A minibinder against an Actinomycetota anti-sigma factor antagonist

A methionine, the first of a back-to-back pair in a helix, marks the binding site on this anti-sigma factor antagonist from Actinomycetota. Nonpolar side chains surround it, with arginines and glutamates around the edge. The structures described here are models, and every binding outcome is a prediction drawn from them.

Target sequence: MTRAGDLEVRVEPSAHGDATVVRVDGDLDMATSPELEEALEGADVRKRVVIDLSGCTFLDSSAVRALVATARAAESAGGEVVLVTRDPGILRVLEIASVEMMLPVHDSVELASVTPEP

Starting binder, 94 residues: SRNLPRKGEGRPQTKEEKKIEKQIRKLIKEAEELIKEMEELGLSEGEIRFAKDILDIKKDLFNEYYLEEEALKILRENLKKFKEVLKEMIRRHQ

Co-folded model of the target and the binder:
């Protein structure tokens, strides 16, 4: 099974609010998920972090664990982590893993950048 | 994050919540048995790792957070769906 191109992970300030956007382009498999893990470990979770998976169509279980770990860290630090995706395959994996019970999922960075949780 | 309360930080559990938690513990045990079956049948390392990682996330959610009745019902249903995914993986192996 071949990867769908190179993975790129970028960390940027949001254009839509006081949030940091971690943007992923490419597939998250066994070979590429460590790059996401490293980026999320470096993110300042005391603030809002938007994990933008809009350019991602495959999400392995190690990436899911990294998303959950980041949500837990933000919870401890008083920050917020939110997720962006509209891909049906990724949404199915997130549902199976119960990720939405721990962190909100939005279909756009704009909505994710504002404060949606209490 | 949804800033869920930790176990012990919420109100005392209701009778219905305790009932659903018992059902969740049974579903977790059944999922563990399915994963053991996947190992015995020789499903791939990737498939087994996927199953174990997803179950660990659900176990952590269940064990570390206070979940009210509505959240417990959602987790129960998600565990039922997860079990069906595991059964499908086993079935497709054959």
């Amino acid at each position: 099974m071949t990867r769908a191109g190179d993975l790129e992970v970028r960390v940027e300030p949001s254009a839509h609010g006081d949030a940091t956007v971690v943007r992923v382009d490419g597939d998250l498999d066994m070979a590429t998920s460590p790059e996401l893990e490293e980026a999320l470990e470096g993110a300042d979770v005391r603030k809002r972090v938007v994990i933008d998976l809009s350019g991602c169509t495959f999400l392995d279980s190690s990436a899911v664990r990294a998303l959950v770990a980041t949500a837990r860290a933000a919870e401890s630090a008083g920050g917020e982590v939110v997720l962006v995706t509209r891909d049906p395959g990724i949404l199915r994996v997130l549902e199976i893993a119960s990720v939405e019970m721990m962190l909100p999922v939005h279909d756009s960075v704009e909505l994710a950048s504002v404060t949606p949780e209490p | 994050s949804r800033n869920l309360p930790r176990k012990g930080e919420g109100r005392p559990q209701t009778k219905e919540e305790k009932k659903i938690e018992k059902q969740i513990r049974k579903l977790i045990k059944e999922a563990e048995e399915l994963i053991k079956e996947m190992e015995e049948l020789g499903l791939s390392e990737g498939e087994i790792r996927f199953a174990k990682d997803i179950l660990d996330i659900k176990k952590d959610l269940f064990n570390e957070y206070y979940l009210e009745e509505e959240a417990l019902k959602i987790l129960r249903e998600n565990l039922k769906k997860f079990k069906e995914v595991l059964k499908e993986m086993i079935r497709r192996h054959q």

The binder lays its second and third helices against the site, while its N-terminal loop pairs backbone to backbone with the target's Val81 and Met102. Each mutant carries one change to the binder and is compared with the template, meaning the best design so far.

The first mutant changes isoleucine 54 to glutamine, in the second helix, where the isoleucine rests against the target's Ile96 and Ala97. The change deserves attention because it is predicted to impair binding severely. The model cannot place this mutant with confidence, so there are no new contacts to read. A polar amide is probably a poor match for this nonpolar patch.

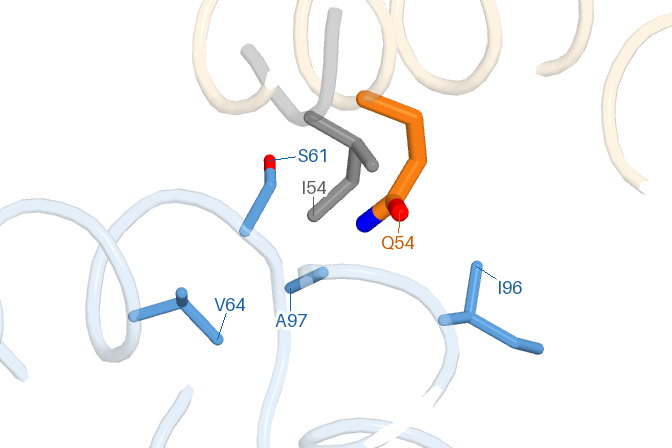
Isoleucine 54 to glutamine, with the old side chain in gray, the new one in orange and the target's Ser61, Val64, Ile96 and Ala97 in blue. Here and below, any dashes link polar atoms that lie close in one sampled model; the discussion ignores those that don't recur across predictions.

Leucine 75 to valine alters a third-helix residue that touches the target's Met101. Once valine is in the sequence, predicted affinity is much lower. Valine only grazes the methionine, and the binder's Ile57 loses the target's Val68. The shorter side chain seems to lack the reach this position needs.

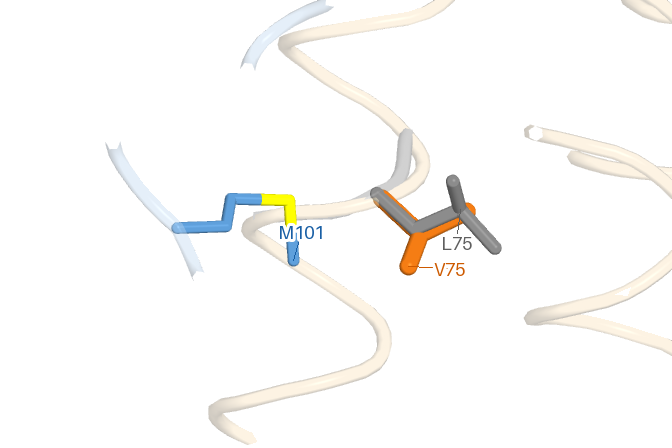
Leucine 75 to valine beside the target's Met101, with the old binder laid onto the new pose.

Leucine 61 to phenylalanine falls in the second helix, where the leucine meets the target's Met101 and Met102. Think of it as a large downgrade to modelled binding. The ring still touches both methionines, but the binder's Asp60 loses its salt bridge to the target's Arg72, and the binder's Arg6 ends up near that same positive charge. The extra bulk may disturb the neighboring charge pairs.

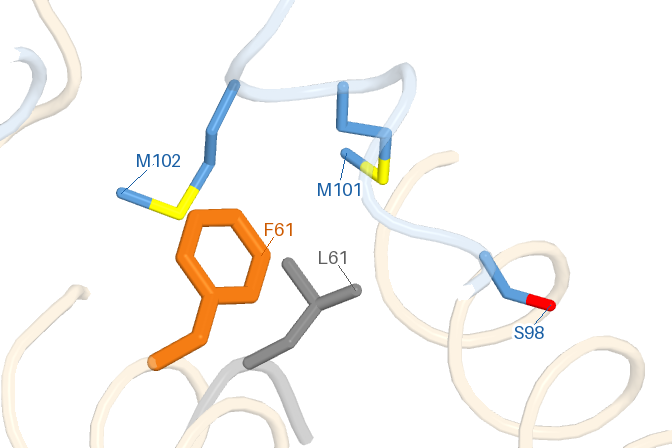
Leucine 61 to phenylalanine, with the target's Ser98, Met101 and Met102.

Isoleucine 54 to methionine returns to the residue facing the target's Ile96 and Ala97. If tested, it is expected to come out behind the template. Methionine keeps both contacts and extends to the target's Ser61 and Val64, but the binder's Ile57 and Asp60 lose packing against the target's Val68 and Arg72. A longer side chain may hold the helix slightly off the surface, so touching more residues need not mean a better fit.

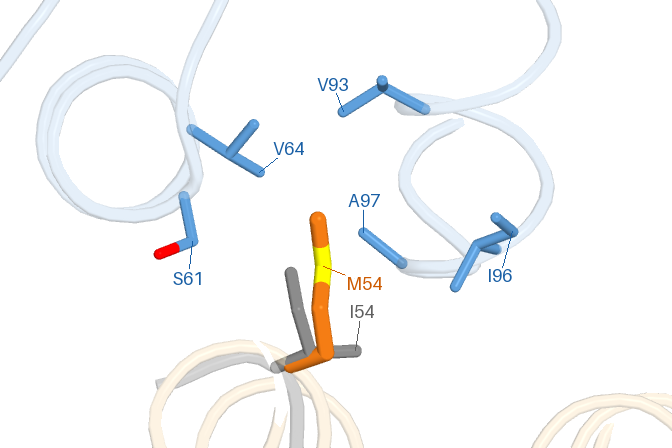
Isoleucine 54 to methionine among the target's Ser61, Val64, Val93, Ile96 and Ala97.

Tyrosine 65 to aspartate replaces a loop residue that hydrogen-bonds to the target's Glu75 and leans on its Met102. Computed affinity following the change turns out lower. Aspartate finds no lasting partner, and the binder moves: its Phe50 gains the target's Ser61 and Val93, while its Arg2 loses contacts with the target's Glu100, Met102 and Leu103. A short acid probably cannot substitute for a hydrogen-bond donor next to a glutamate.

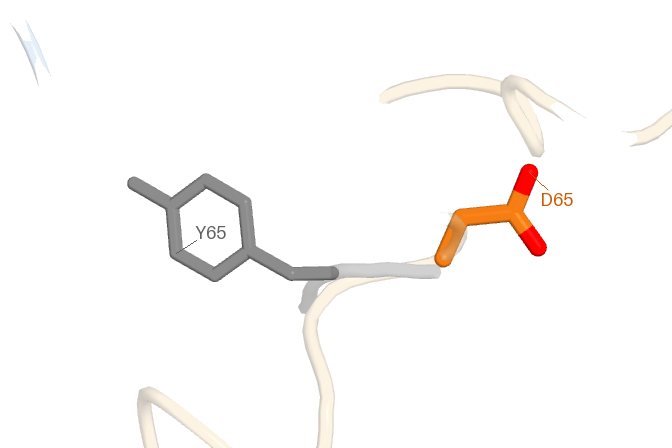
Tyrosine 65 to aspartate, with the old binder laid onto the new pose and no target residue near enough to draw.

Arginine 49 to glutamate reverses a charge in the second helix, where the arginine lies against the target's Met30. The reversal is of interest because it weakens predicted binding. Glutamate only brushes the target's Met30 and Ser61. Arginine's long, flexible chain may suit the methionine better, though the contacts do not show whether charge also matters.

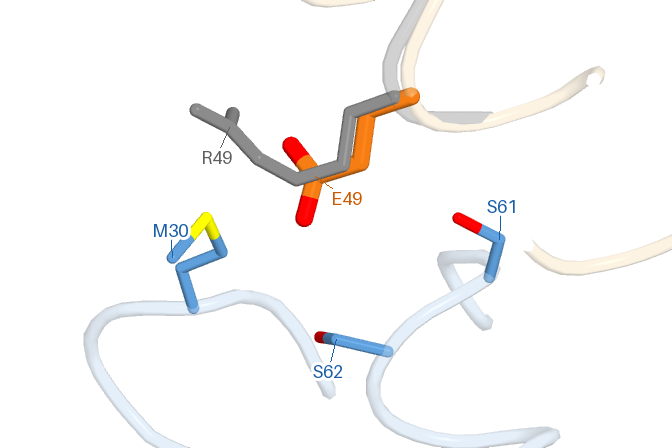
Arginine 49 to glutamate near the target's Met30, Ser61 and Ser62.

Arginine 49 to tryptophan puts a large ring in place of that same contact with the target's Met30. With tryptophan in the sequence, affinity is expected to be far lower. The ring makes no consistent contact, and the binder's Arg2 again loses its hold around the target's Met102. Like glutamate, tryptophan seems unable to reproduce arginine's fit, although the distant loss has no clear explanation.

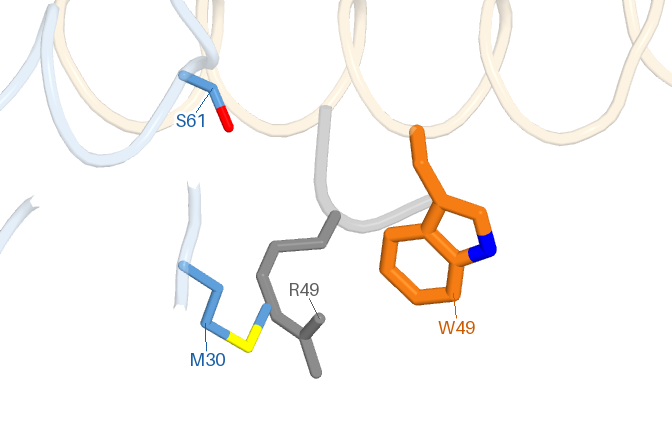
Arginine 49 to tryptophan, with the target's Met30 and Ser61.

Leucine 61 to alanine trims the side chain that meets the target's Met101 and Met102. It amounts to a major downgrade in predicted binding. No reliable bound arrangement emerges. Alanine presumably leaves a gap over the methionines, and together with the phenylalanine result this suggests a narrow size preference.

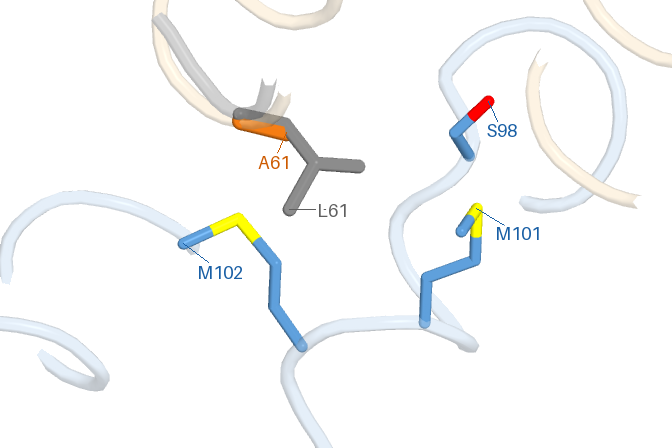
Leucine 61 to alanine, laid onto the earlier design's pose, with the target's Ser98, Met101 and Met102.

Arginine 6 to glutamine removes a charge from the N-terminal loop, where the arginine forms a salt bridge with the target's Glu75. In a test, the mutant is predicted to trail the template. Glutamine has no stable partner, and the binder settles differently, with the same Phe50 gains and Arg2 losses seen for aspartate at position 65. The salt bridge likely helps hold the loop in place.

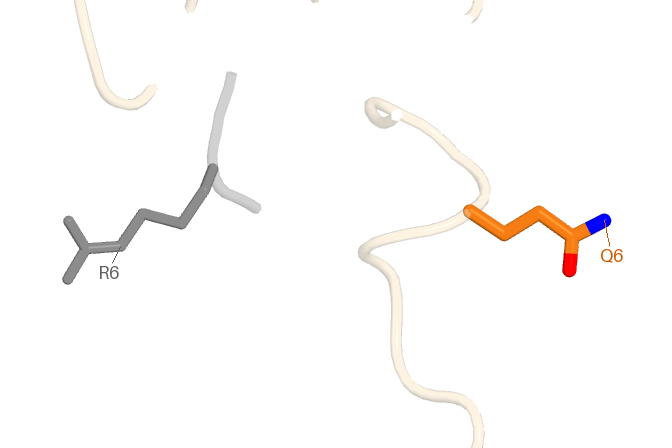
Arginine 6 to glutamine, with the old binder laid onto the new pose and no target residue within drawing range.

Asparagine 78 to glycine affects a third-helix residue that hydrogen-bonds to the target's Ser98. Modelled affinity after this change proves lower. Glycine makes only faint contact with the target's Ile96 and Ser98, and the binder's Arg2 loses contacts here too. The missing hydrogen bond is a likely cause, and glycine also tends to destabilize helices.

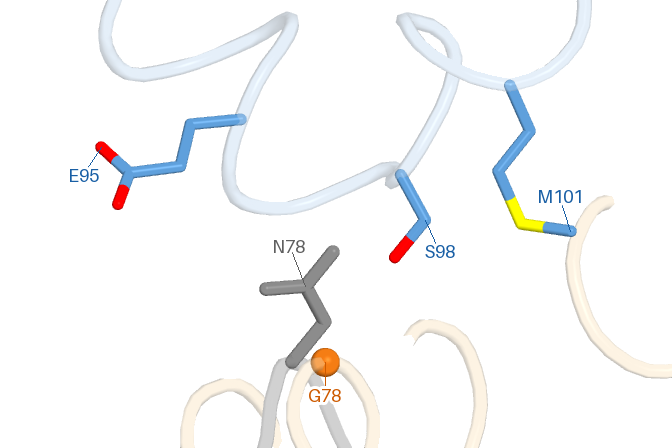
Asparagine 78 to glycine, with the target's Glu95, Ser98 and Met101.

Isoleucine 57 to valine shortens a second-helix residue that touches the target's Val64, Arg65 and Val68. The change is worth noting because it leaves predicted binding about where it was. Valine retains only Val68, which suggests that the other contacts contribute little. The template keeps its isoleucine.

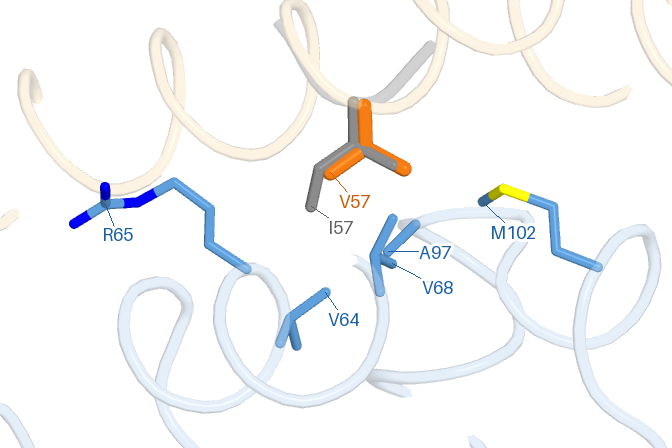
Isoleucine 57 to valine among the target's Val64, Arg65, Val68, Ala97 and Met102.

Aspartate 56 to tyrosine replaces a second-helix residue that forms a salt bridge with the target's Arg65. Once tyrosine is in place, computed affinity is much lower. The ring hardly reaches Arg65, the binder's Arg2 loses packing against the target's Met102, and its Arg6 comes close to the target's like-charged Arg72. The lost charge, the added bulk or both could be responsible.

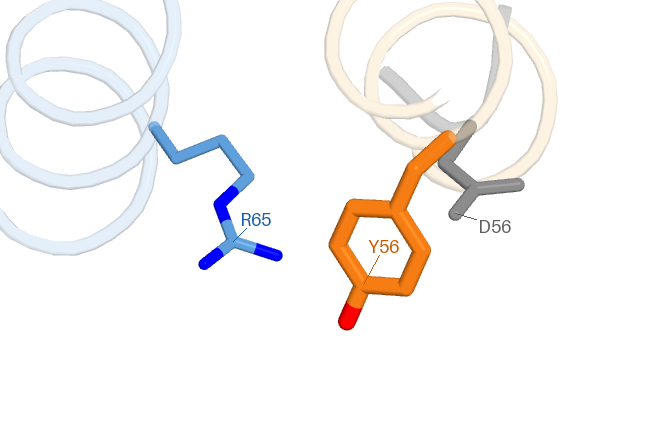
Aspartate 56 to tyrosine beside the target's Arg65.

Isoleucine 54 to alanine cuts back the side chain facing the target's Ile96 and Ala97. Think of it as an upgrade to predicted binding, and it becomes the template. Alanine touches only Ala97. The binder's Asp56 also gives up its salt bridge to the target's Arg65, and its Ile57 loses the target's Val64 and Arg65, so the contacts alone do not explain the gain. Given the glutamine and methionine results, space here is probably tight, and a small residue that favors helices may seat more easily. The gain also suggests that tyrosine's trouble at position 56 goes beyond the lost salt bridge.

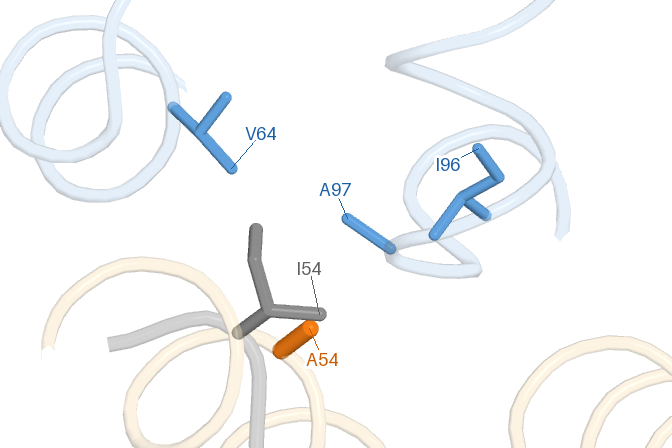
Isoleucine 54 to alanine, with the target's Val64, Ile96 and Ala97.

Lysine 58 to glutamate is made on the Ala54 template, where this second-helix lysine hydrogen-bonds to the target's Ser98 and the backbone of its Ile96. If tested, the mutant is expected to fall far behind the template. The model finds no dependable way to dock it. Glutamate cannot donate a hydrogen bond to a backbone carbonyl, and the target's nearby Glu95 may repel it.

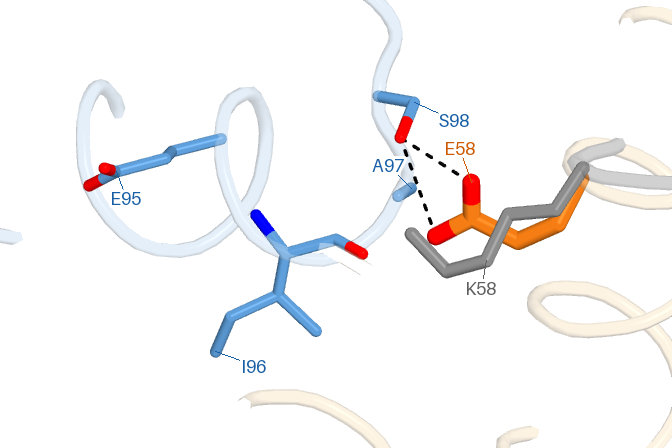
Lysine 58 to glutamate near the target's Glu95, Ile96, Ala97 and Ser98.

Lysine 58 to asparagine replaces the same link to the target's Ser98 and Ile96 backbone. Predicted affinity following the change turns out higher, and Asn58 joins Ala54 in the template. Asparagine keeps both hydrogen bonds and nestles against the target's Ala97. The binder's Ile57 also reaches Ala97 and its Asn78 bonds to the target's Glu95 backbone, while its Ala54 and Tyr65 let go of the target's Ala97 and Met102. The position appears to need a donor more than a positive charge, and a compact one may allow a closer fit.

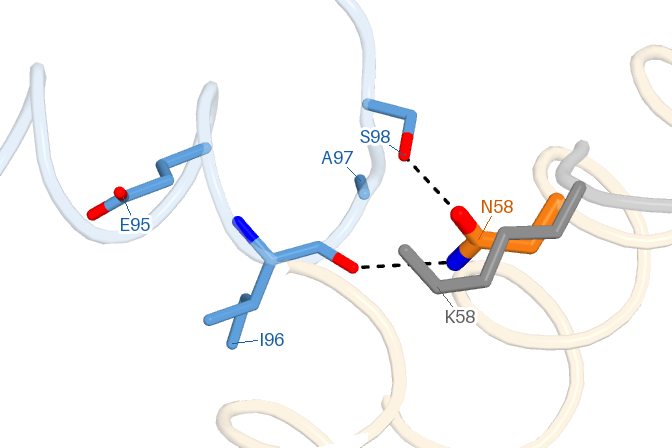
Lysine 58 to asparagine near the target's Glu95, Ile96, Ala97 and Ser98.

Arginine 6 to leucine, made on the Ala54 and Asn58 template, replaces the loop residue paired with the target's Glu75. The change merits a look because it sharply reduces predicted binding. Leucine forms no persistent contact, and the binder's Arg2 and Leu61 lose the target's Pro104 and Met101. As with glutamine, a neutral side chain seems unable to tether the loop.

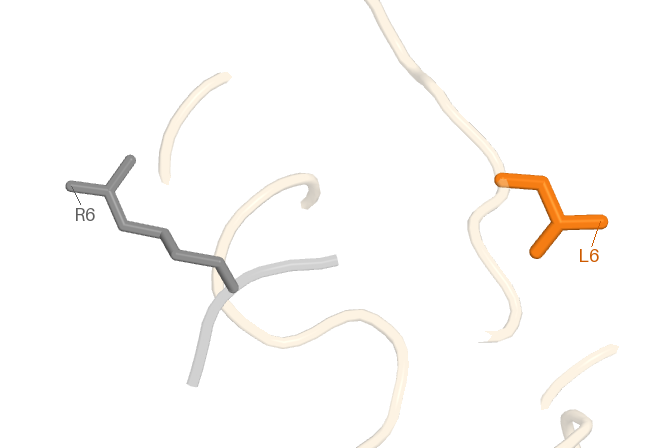
Arginine 6 to leucine, with the old binder laid onto the new pose and no target residue close enough to show.

The best design overall carries isoleucine 54 to alanine and lysine 58 to asparagine. It is predicted to bind far better than the starting binder, and its interface is modelled with confidence.

Final binder: SRNLPRKGEGRPQTKEEKKIEKQIRKLIKEAEELIKEMEELGLSEGEIRFAKDALDINKDLFNEYYLEEEALKILRENLKKFKEVLKEMIRRHQ

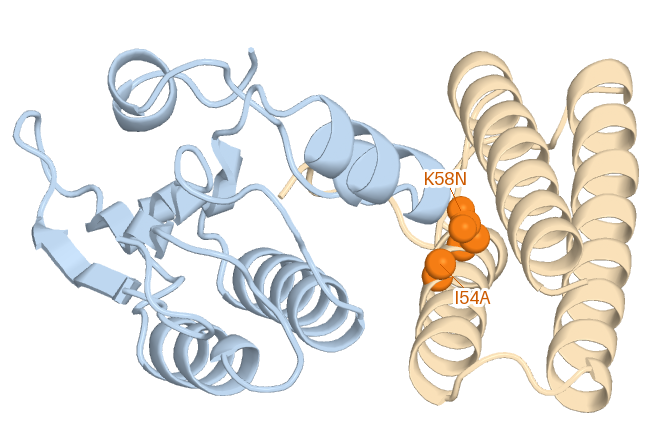
The whole final complex, with the target in pale blue, the binder in pale orange and the side chains that differ from the start as orange spheres.

The predictions favor a binder that covers the target's Met101 and Met102 with well-sized aliphatic side chains. That means leucine at binder position 61, where larger and smaller residues both fare badly, and leucine over valine at 75. Position 57 accepts isoleucine or valine against the target's Val68. Near the target's Ile96 and Ala97, the preference is for alanine at 54 and a compact hydrogen-bond donor at 58, with the binder's Asn78 also bonding to the target's Ser98. The binder's Phe50, Phe82 and Val85 cover the target's Ile96 in the final model, though none is varied here.

Around the edge, the predictions favor keeping the binder's Arg6 and Tyr65 opposite the target's Glu75. The final model also pairs the binder's Asp53 with the target's Arg65, its Asp60 and Glu64 with the target's Arg72, and its Lys81 with the target's Glu95, while its Arg2 lies along the target's Glu100 to Pro104. The binder's Arg49 and Asp56 fare better than the replacements tried, even though neither is a steady contact in the final model. The changes to avoid are long or polar side chains at 54, acids at 49, 58 or 65, aromatic rings at 49, 56 or 61, glycine at 78 and loss of the positive charge at 6.